The target is 4a-hydroxytetrahydrobiopterin dehydratase from the Patescibacteria group.

Target sequence: MPAPEKLSAHHCVPCEGGVDPLTREEFSVYLPQVSEWQIKEEKSLEREFVCENFKDAVAFINQIAQVAESEGHHPDLYLHDYKKIRVTLSTHAIKGLSVNDFVLAVKIDALRSAHS

Starting nanobody, numbered sequentially along the chain: QVQLVESGGGLVQAGGSLRLSCAASGFTFGPFITYWYRQAPGKEREWVAAILLRLGTTRYADSVKGRFTISRDNAKNTVYLQMNSLKPEDTAVYYCNVVALDEDGRPRQYWGQGTQVTVSA

Predicted structure:
Amino acid sequence: MPAPEKLSAHHCVPCEGGVDPLTREEFSVYLPQVSEWQIKEEKSLEREFVCENFKDAVAFINQIAQVAESEGHHPDLYLHDYKKIRVTLSTHAIKGLSVNDFVLAVKIDALRSAHS
Amino acid sequence: QVQLVESGGGLVQAGGSLRLSCAASGFTFGPFITYWYRQAPGKEREWVAAILLRLGTTRYADSVKGRFTISRDNAKNTVYLQMNSLKPEDTAVYYCNVVALDEDGRPRQYWGQGTQVTVSA
Repeated sequence: MPAPEKLSAHHCVPCEGGVDPLTREEFSVYLPQVSEWQIKEEKSLEREFVCENFKDAVAFINQIAQVAESEGHHPDLYLHDYKKIRVTLSTHAIKGLSVNDFVLAVKIDALRSAHS
Repeated sequence: QVQLVESGGGLVQAGGSLRLSCAASGFTFGPFITYWYRQAPGKEREWVAAILLRLGTTRYADSVKGRFTISRDNAKNTVYLQMNSLKPEDTAVYYCNVVALDEDGRPRQYWGQGTQVTVSA
């Protein structure tokens, strides 16, 4: 797709093993929509969120869990330094990136872009 | 520091041709894709063409397909937009947009300043 599609309007679909991960060419079109995420070795997306306090961090984890369950695609979540959440997205079944990783990244971002 | 220099715009008669250039430098981690966009007065910016820089894959908006050609010169870090059979409705400011990673590995979009293309009847 030549223009970036709005990933927030998409939903995750099951990703079976035996399908290749997205190549650099394939995932490049999604990159503008995930500008806050680090691209790690072309295999995962990572973003750290700094929450207000420990209770806010746990609440944020629960919000992420609701979106992840709804989409059927799940990140790794690492709560550390009492208010920091490191979120890592990859598709384990294919050992790399799928469109699901980008869809979920955008939806997780939306949980924290509600205020200006 | 990343720099994008656009050139090649100008005034041309309908049916004529122009070649736009987007010269890029200073990227920390490889540019992935270059887009051309255009914006006519009172209209939203619209996508025109794209080139995926690793393999050279190209894509075009329907309104320019068959008339415009995007290409690259990797040795010069330059992307071109060859515009043939120009029409008055192609009149716009044309922008190049490059996607690359910053030093932290995050995607960034870099925009040129724009170059005016005016196609007279």

Every structure and every change in binding described here comes from computation, not from measurement.

Q: Does Gly30Asp weaken or strengthen the nanobody's grip on the target?

A: It greatly strengthens the predicted grip. Gly30, in the binder's CDR1 loop, has no stable contact, whereas Asp30 hydrogen-bonds through its backbone to target Arg24. Binder Pro31 gains a similar bond, binder Arg54 settles against the same arginine, and binder Phe32 reaches target Phe27. Since the new bonds use the backbone, replacing flexible glycine may help mainly by shaping the loop. This variant becomes the working design.

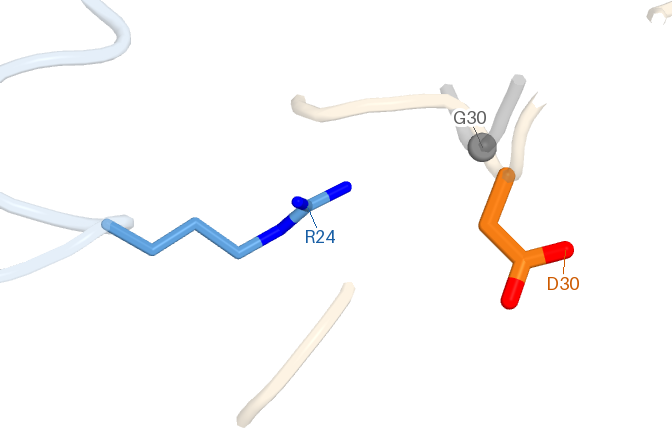
Gly30Asp beside target Arg24, with the old side chain in gray, the new one in orange and the target in blue. Throughout, dashed lines are the polar contacts of just the one model drawn; the text goes by what most predictions agree on, which may be fewer bonds.

Q: Does Phe32Leu hurt binding?

A: No, predicted binding is essentially unchanged. The smaller CDR1 side chain still touches target Arg24 and Ser28 but no longer reaches Phe27 or Leu31, and the loop's backbone bonds to target Arg24 disappear. In possible compensation, binder Arg54 forms a salt bridge with target Glu25, and binder Leu101 picks up target Leu31. The mutation is not adopted here.

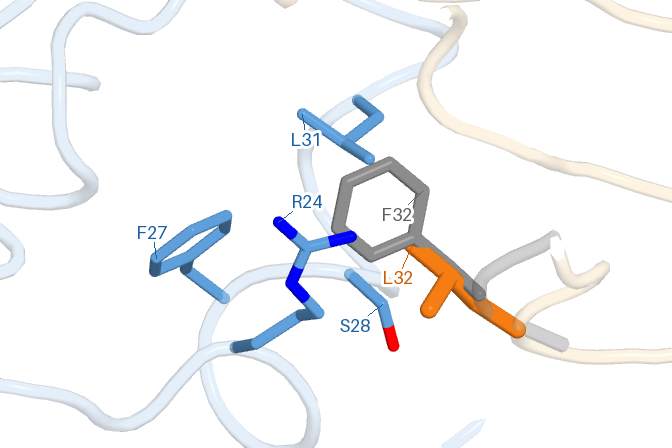
Phe32Leu with target Arg24, Phe27, Ser28 and Leu31.

Q: Might the variant with Arg59Ala and Arg108Gln bind more poorly?

A: Yes, much poorer binding is expected. In CDR2, Ala59 touches target Met1 as the arginine does. In CDR3, Gln108 loses the arginine's hydrogen bond to the backbone of target Ser35, and some CDR1 contacts go too. Glutamine's shorter reach may matter, but the two mutations' effects cannot be separated. Neither is kept.

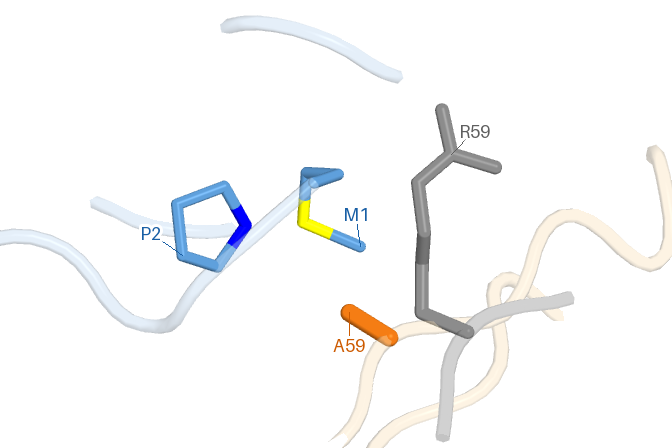
Arg59Ala with target Met1 and Pro2.

Q: What is the impact of Pro31Ile on binding strength?

A: Predicted binding strength decreases. Ile31 preserves this CDR1 position's backbone bond to target Arg24, but binder Asp30 loses its own, and binder Thr57 loses a hydrogen bond to target Glu25. Proline's rigid ring probably helps position its neighbors, and it stays.

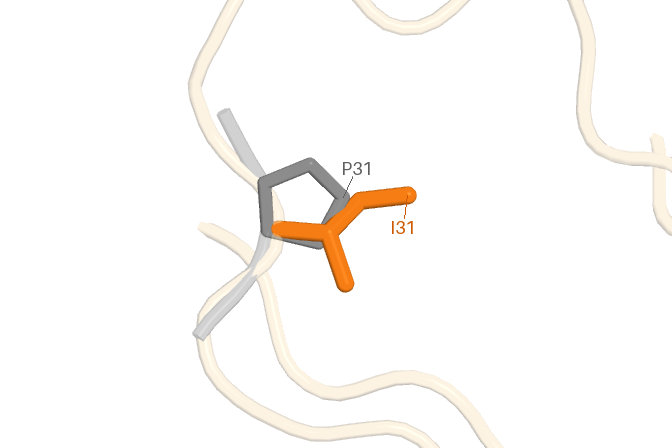
Pro31Ile, with no target residue near enough to draw.

Q: Do Thr34Val and Arg108Gln together loosen or tighten the grip?

A: They loosen the predicted grip severely. In the working design, CDR1's Thr34 has no lasting contact, while binder Arg108 bonds to the backbone of target Ser35. The variant cannot be placed reliably, so its contacts are unknown. Arg108Gln now appears in two poor variants, which casts suspicion on it without isolating it. Both mutations are dropped.

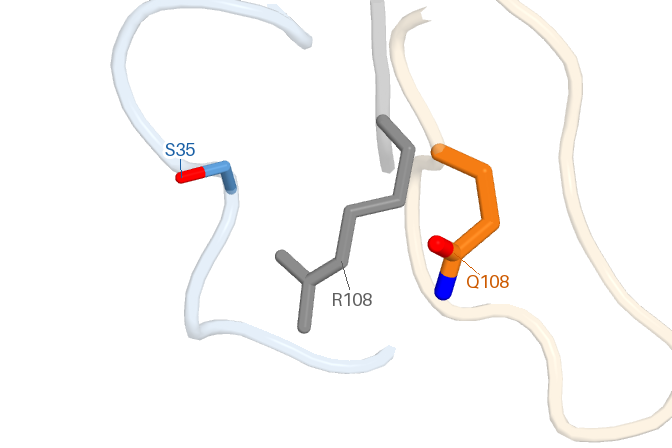
Arg108Gln with target Ser35.

Q: Does Arg59Lys harm binding?

A: No, modelled binding stays about the same. Lysine rests against target Met1 just as arginine does, and no other contact changes. This CDR2 contact apparently has no special need for arginine's guanidinium group. The working design is unchanged.

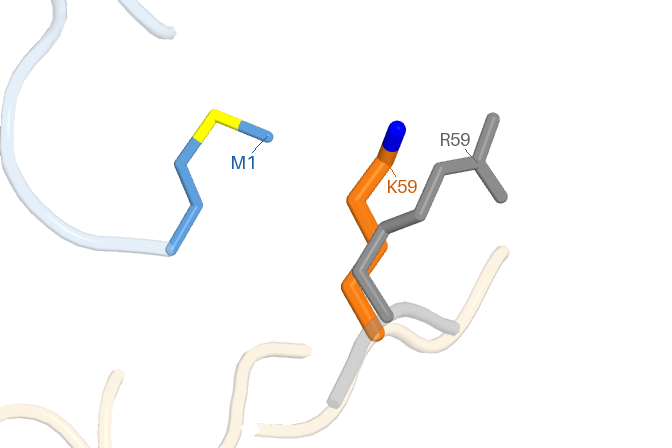
Arg59Lys with target Met1.

Q: Should we expect poorer binding from Pro31Ile combined with Phe32Leu?

A: Yes, far poorer binding is predicted. The original CDR1 residues supply a backbone bond to target Arg24 and packing along the target helix from Arg24 to Leu31. Their replacements yield no dependable binding geometry. Alone, Pro31Ile is harmful and Phe32Leu neutral, so the loop may tolerate a smaller side chain only while proline holds its shape. The pair is discarded.

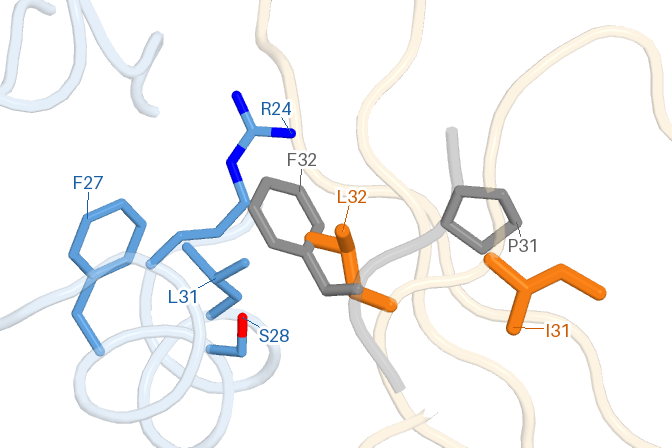
Pro31Ile and Phe32Leu with target Arg24, Phe27, Ser28 and Leu31.

Q: How do Leu52Gly and Arg54Gln affect binding strength?

A: Computed binding strength falls sharply. In the working design's CDR2, Leu52 lies against target Met1 and Glu25, and Arg54 against target Arg24. The variant's position on the target is uncertain. Glycine removes a hydrophobic side chain and adds flexibility, while glutamine removes a positive charge near target Glu25. Either could be costly, and neither is kept.

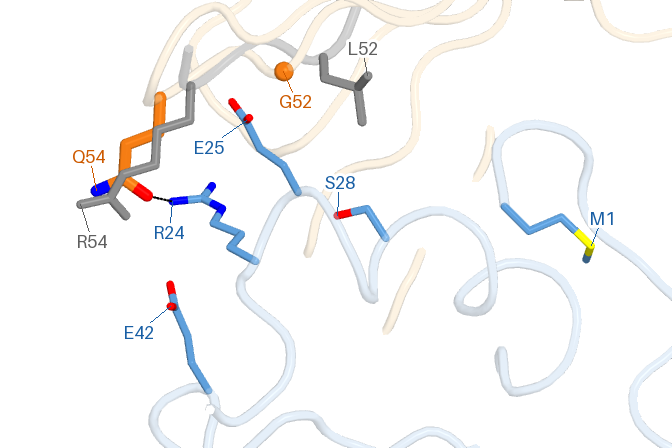
Leu52Gly and Arg54Gln with target Met1, Arg24, Glu25, Ser28 and Glu42.

Q: Does pairing Phe32Leu with Arg59Ala weaken or strengthen the grip?

A: It strengthens the predicted grip, and the binder shifts on the target. Binder Leu32 keeps target Arg24 and Ser28 while giving up Phe27 and Leu31, and position 59 moves from target Met1 to Pro2 and Ala3. Binder Ile33, Trp47 and Tyr35 now meet target Pro2, Ala3 and Pro4, respectively, although CDR1's backbone bonds to target Arg24 are lost.

Removing the long arginine plausibly lets the target's N-terminal segment nestle against the binder. Phe32Leu alone is neutral, so Arg59Ala makes the difference in this setting, though it may need the leucine to do so. Both join the working design.

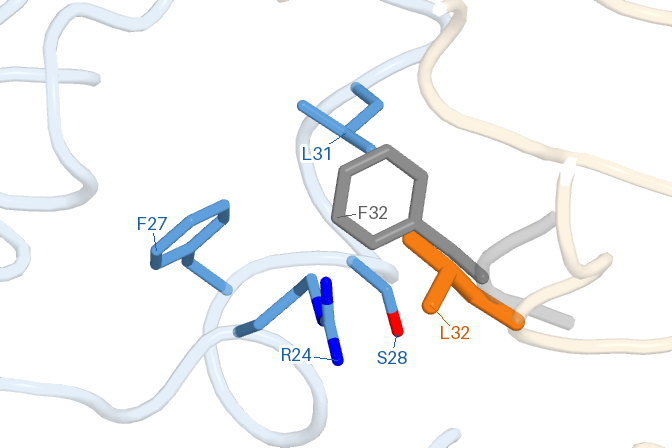
Phe32Leu alongside target Arg24, Phe27, Ser28 and Leu31.

Q: Do Leu32Asn and Leu52Ala hurt binding?

A: Yes, predicted binding suffers badly. Binder Asn32 still touches target Arg24 and Ser28 and even adds hydrogen bonds to them. Binder position 52 trades target Pro2 for Met1, while binder Ile33 and Ala50 also lose that proline. New hydrogen bonds must pay for displacing water, and here they may not make up for the lost hydrophobic packing. Both leucines stay.

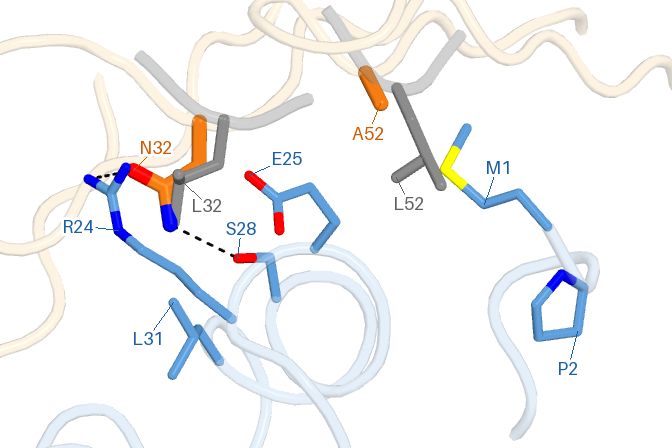
Leu32Asn and Leu52Ala with target Met1, Pro2, Arg24, Glu25, Ser28 and Leu31.

Q: Might the variant with Ile33Leu and Arg54Lys bind less well?

A: No, it is predicted to bind better. In CDR1, Ile33 touches target Pro2, whereas Leu33 lies against Ser28 and Val29 of the target helix. In CDR2, Lys54 stays against target Glu25 but lacks the arginine's salt bridge. Leucine branches farther from the backbone and may fit the helix better, although neither mutation is tested alone. Both enter the working design.

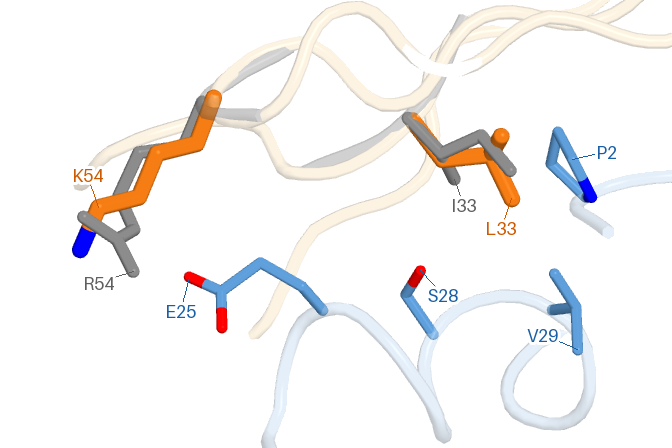
Ile33Leu and Arg54Lys with target Pro2, Glu25, Ser28 and Val29.

Q: What does Leu101Tyr do to binding strength?

A: Predicted strength drops steeply. Leu101, in CDR3, sits on a hydrophobic patch formed by target Phe27, Leu31 and Ile39, and tyrosine keeps only the latter two residues. The backbone bonds from binder Asp104 and Gly105 to target Gln38 and Ile39 also vanish, and binder Lys54 ends up near the similarly charged target Arg24. The larger ring probably pries CDR3 away from the target's strand. Leucine is retained.

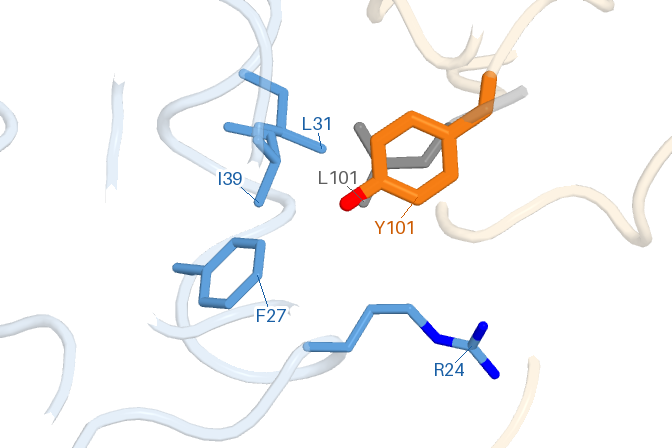
Leu101Tyr with target Arg24, Phe27, Leu31 and Ile39.

Q: Does Gly105Arg loosen or tighten the binder's hold?

A: It loosens the modelled hold. This CDR3 position keeps its main-chain bond with target Ile39, but now brings a positive charge close to target Arg24. Binder Leu101 loses target Phe27 and Leu31, and binder Arg106 loses its hydrogen bond to target Gln38. Repulsion and disturbed packing seem to outweigh new contacts with target Val34 and Ser35. Glycine stays.

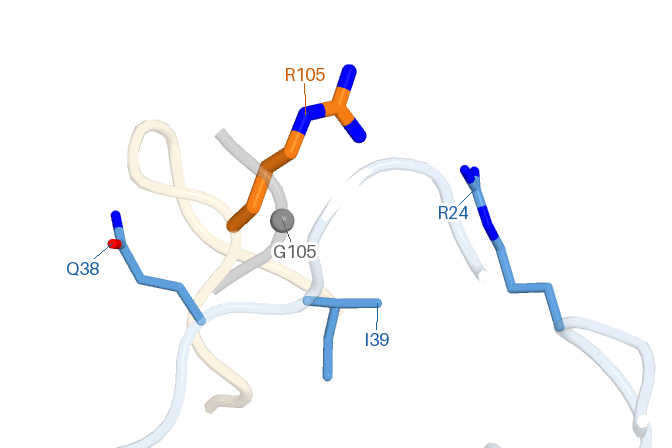
Gly105Arg with target Arg24, Gln38 and Ile39.

Q: Do Ala50Leu and Thr58Pro harm binding?

A: Yes, they reduce predicted binding. In CDR2, Ala50 sits against target Pro2, while Leu50 only grazes target Pro4. Binder position 58 merely brushes the target's N-terminus with either side chain. Binder Leu52 and Ala59 also lose target Pro2, suggesting that added bulk or a proline-constrained backbone dislodges this segment. Neither mutation is carried forward.

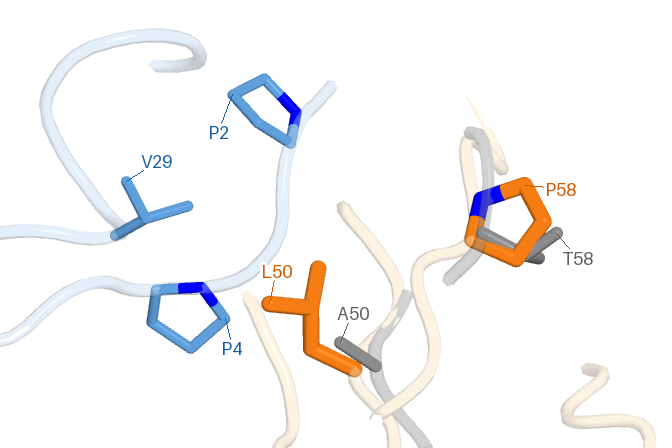
Ala50Leu and Thr58Pro with target Pro2, Pro4 and Val29.

Q: Would Tyr35Met with Pro107Phe be expected to bind more poorly?

A: Yes, poorer binding is expected. CDR1's Tyr35 rests on target Pro4, but methionine finds no consistent partner. In CDR3, Phe107 keeps the proline's contacts with target Leu31 and Ser35 and adds target Pro32. Meanwhile, CDR2 lets go of target Pro2 in favor of Met1 and Glu25. Aromatic rings pair well with proline, so losing the tyrosine may matter, though the CDR3 mutation could also be responsible. Both are set aside.

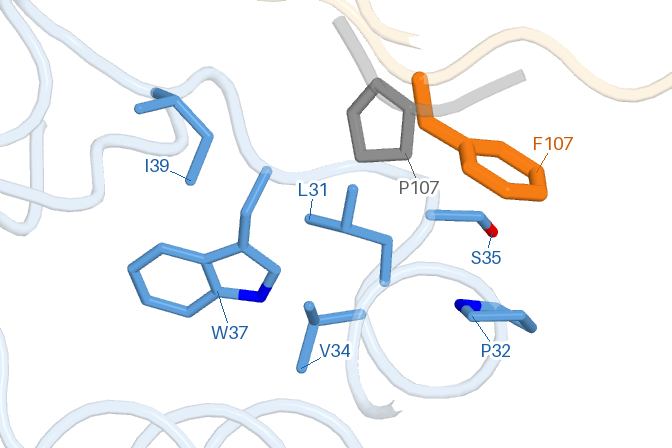
Pro107Phe with target Leu31, Pro32, Val34, Ser35, Trp37 and Ile39.

Q: What is the effect of Val99Ile on binding strength?

A: Computed binding strength is essentially unaffected. Either side chain at this CDR3 position touches target Leu31 and Pro32. There appears to be room for the extra carbon but nothing new for it to reach, so the working design keeps valine.

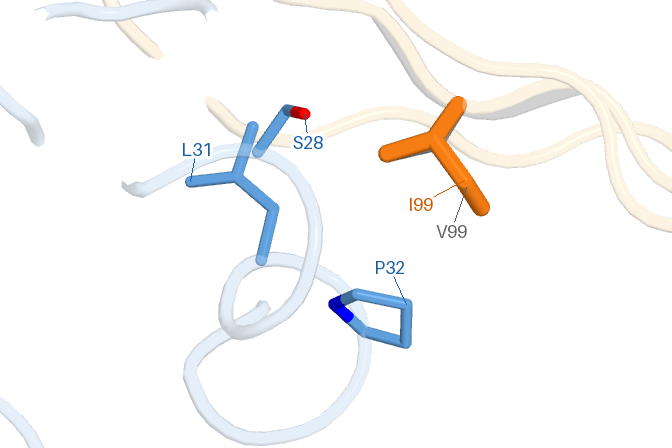
Val99Ile with target Ser28, Leu31 and Pro32.

Q: Do Leu32Ile and Leu101Met weaken or strengthen the grip?

A: They greatly weaken the predicted grip. Binder Leu32 covers target Arg24 and Ser28, and binder Leu101 covers target Phe27, Leu31 and Ile39. The variant gives no trustworthy arrangement, so its contacts cannot explain the loss. Both replacements are hydrophobic, which hints that shape matters at one or both sites. The leucines remain.

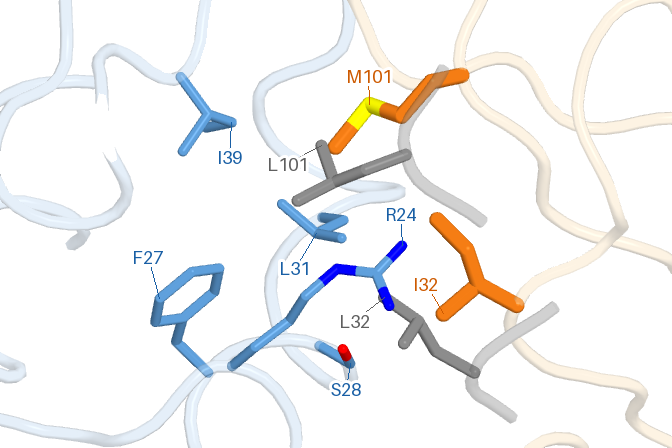
Leu32Ile and Leu101Met with target Arg24, Phe27, Ser28, Leu31 and Ile39.

Q: Do Leu33Glu and Arg106Tyr hurt binding?

A: Yes, predicted binding is far worse. In the working design, CDR1's Leu33 leans on target Ser28 and Val29, while CDR3's Arg106 lies along target Gln38 and hydrogen-bonds to it. The variant has no convincing placement. Putting a charge against valine and disturbing the glutamine contact are both plausible costs. Neither mutation is kept.

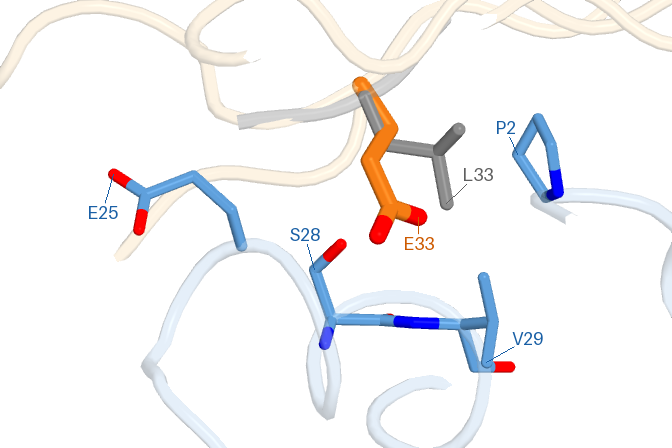
Leu33Glu, laid onto the working design's pose, with target Pro2, Glu25, Ser28 and Val29.

The best design overall carries Gly30Asp, Phe32Leu, Ile33Leu, Arg54Lys and Arg59Ala. It is predicted to bind far better than the starting nanobody, and its interface is modelled with confidence.

Final sequence: QVQLVESGGGLVQAGGSLRLSCAASGFTFDPLLTYWYRQAPGKEREWVAAILLKLGTTAYADSVKGRFTISRDNAKNTVYLQMNSLKPEDTAVYYCNVVALDEDGRPRQYWGQGTQVTVSA

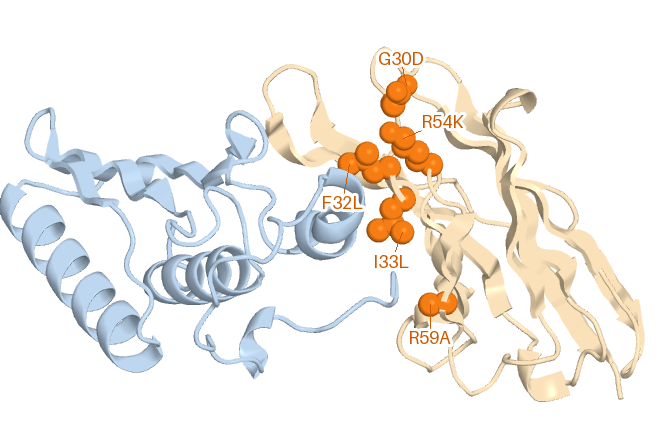
The final complex, with the target in pale blue, the binder in pale orange and the side chains that differ from the start as orange spheres.

So what does this target want from a binder? Along its helix, the predictions favor medium-sized hydrophobic side chains: leucines at binder positions 32 and 33 against target Arg24, Ser28 and Val29, valine or isoleucine at 99 against target Leu31 and Pro32, and leucine at 101 against target Phe27, Leu31 and Ile39. Binder Asp30 and Pro31 are favored where tested, perhaps for loop shape, since their bonds to the target are absent from the final complex.

At the target's N-terminal Pro2, Ala3 and Pro4, the favored binder surface combines small alanines at 50 and 59 with Leu52 and the aromatic Tyr35 and Trp47. At the target's strand, Gln38 and Ile39 take hydrogen bonds from the backbone of binder Asp104 and Gly105 and from binder Arg106.

The predictions argue against tyrosine at binder position 101, arginine at 105 near target Arg24, and isoleucine in place of binder Pro31. More tentatively, because the evidence comes from paired mutations, they disfavor polar residues at binder positions 32 and 33, shrinking 52, enlarging 50 and glutamine at 108. They also favor judging mutations in context, since Phe32Leu and Arg59Ala each appear in a much poorer variant yet improve predicted binding together.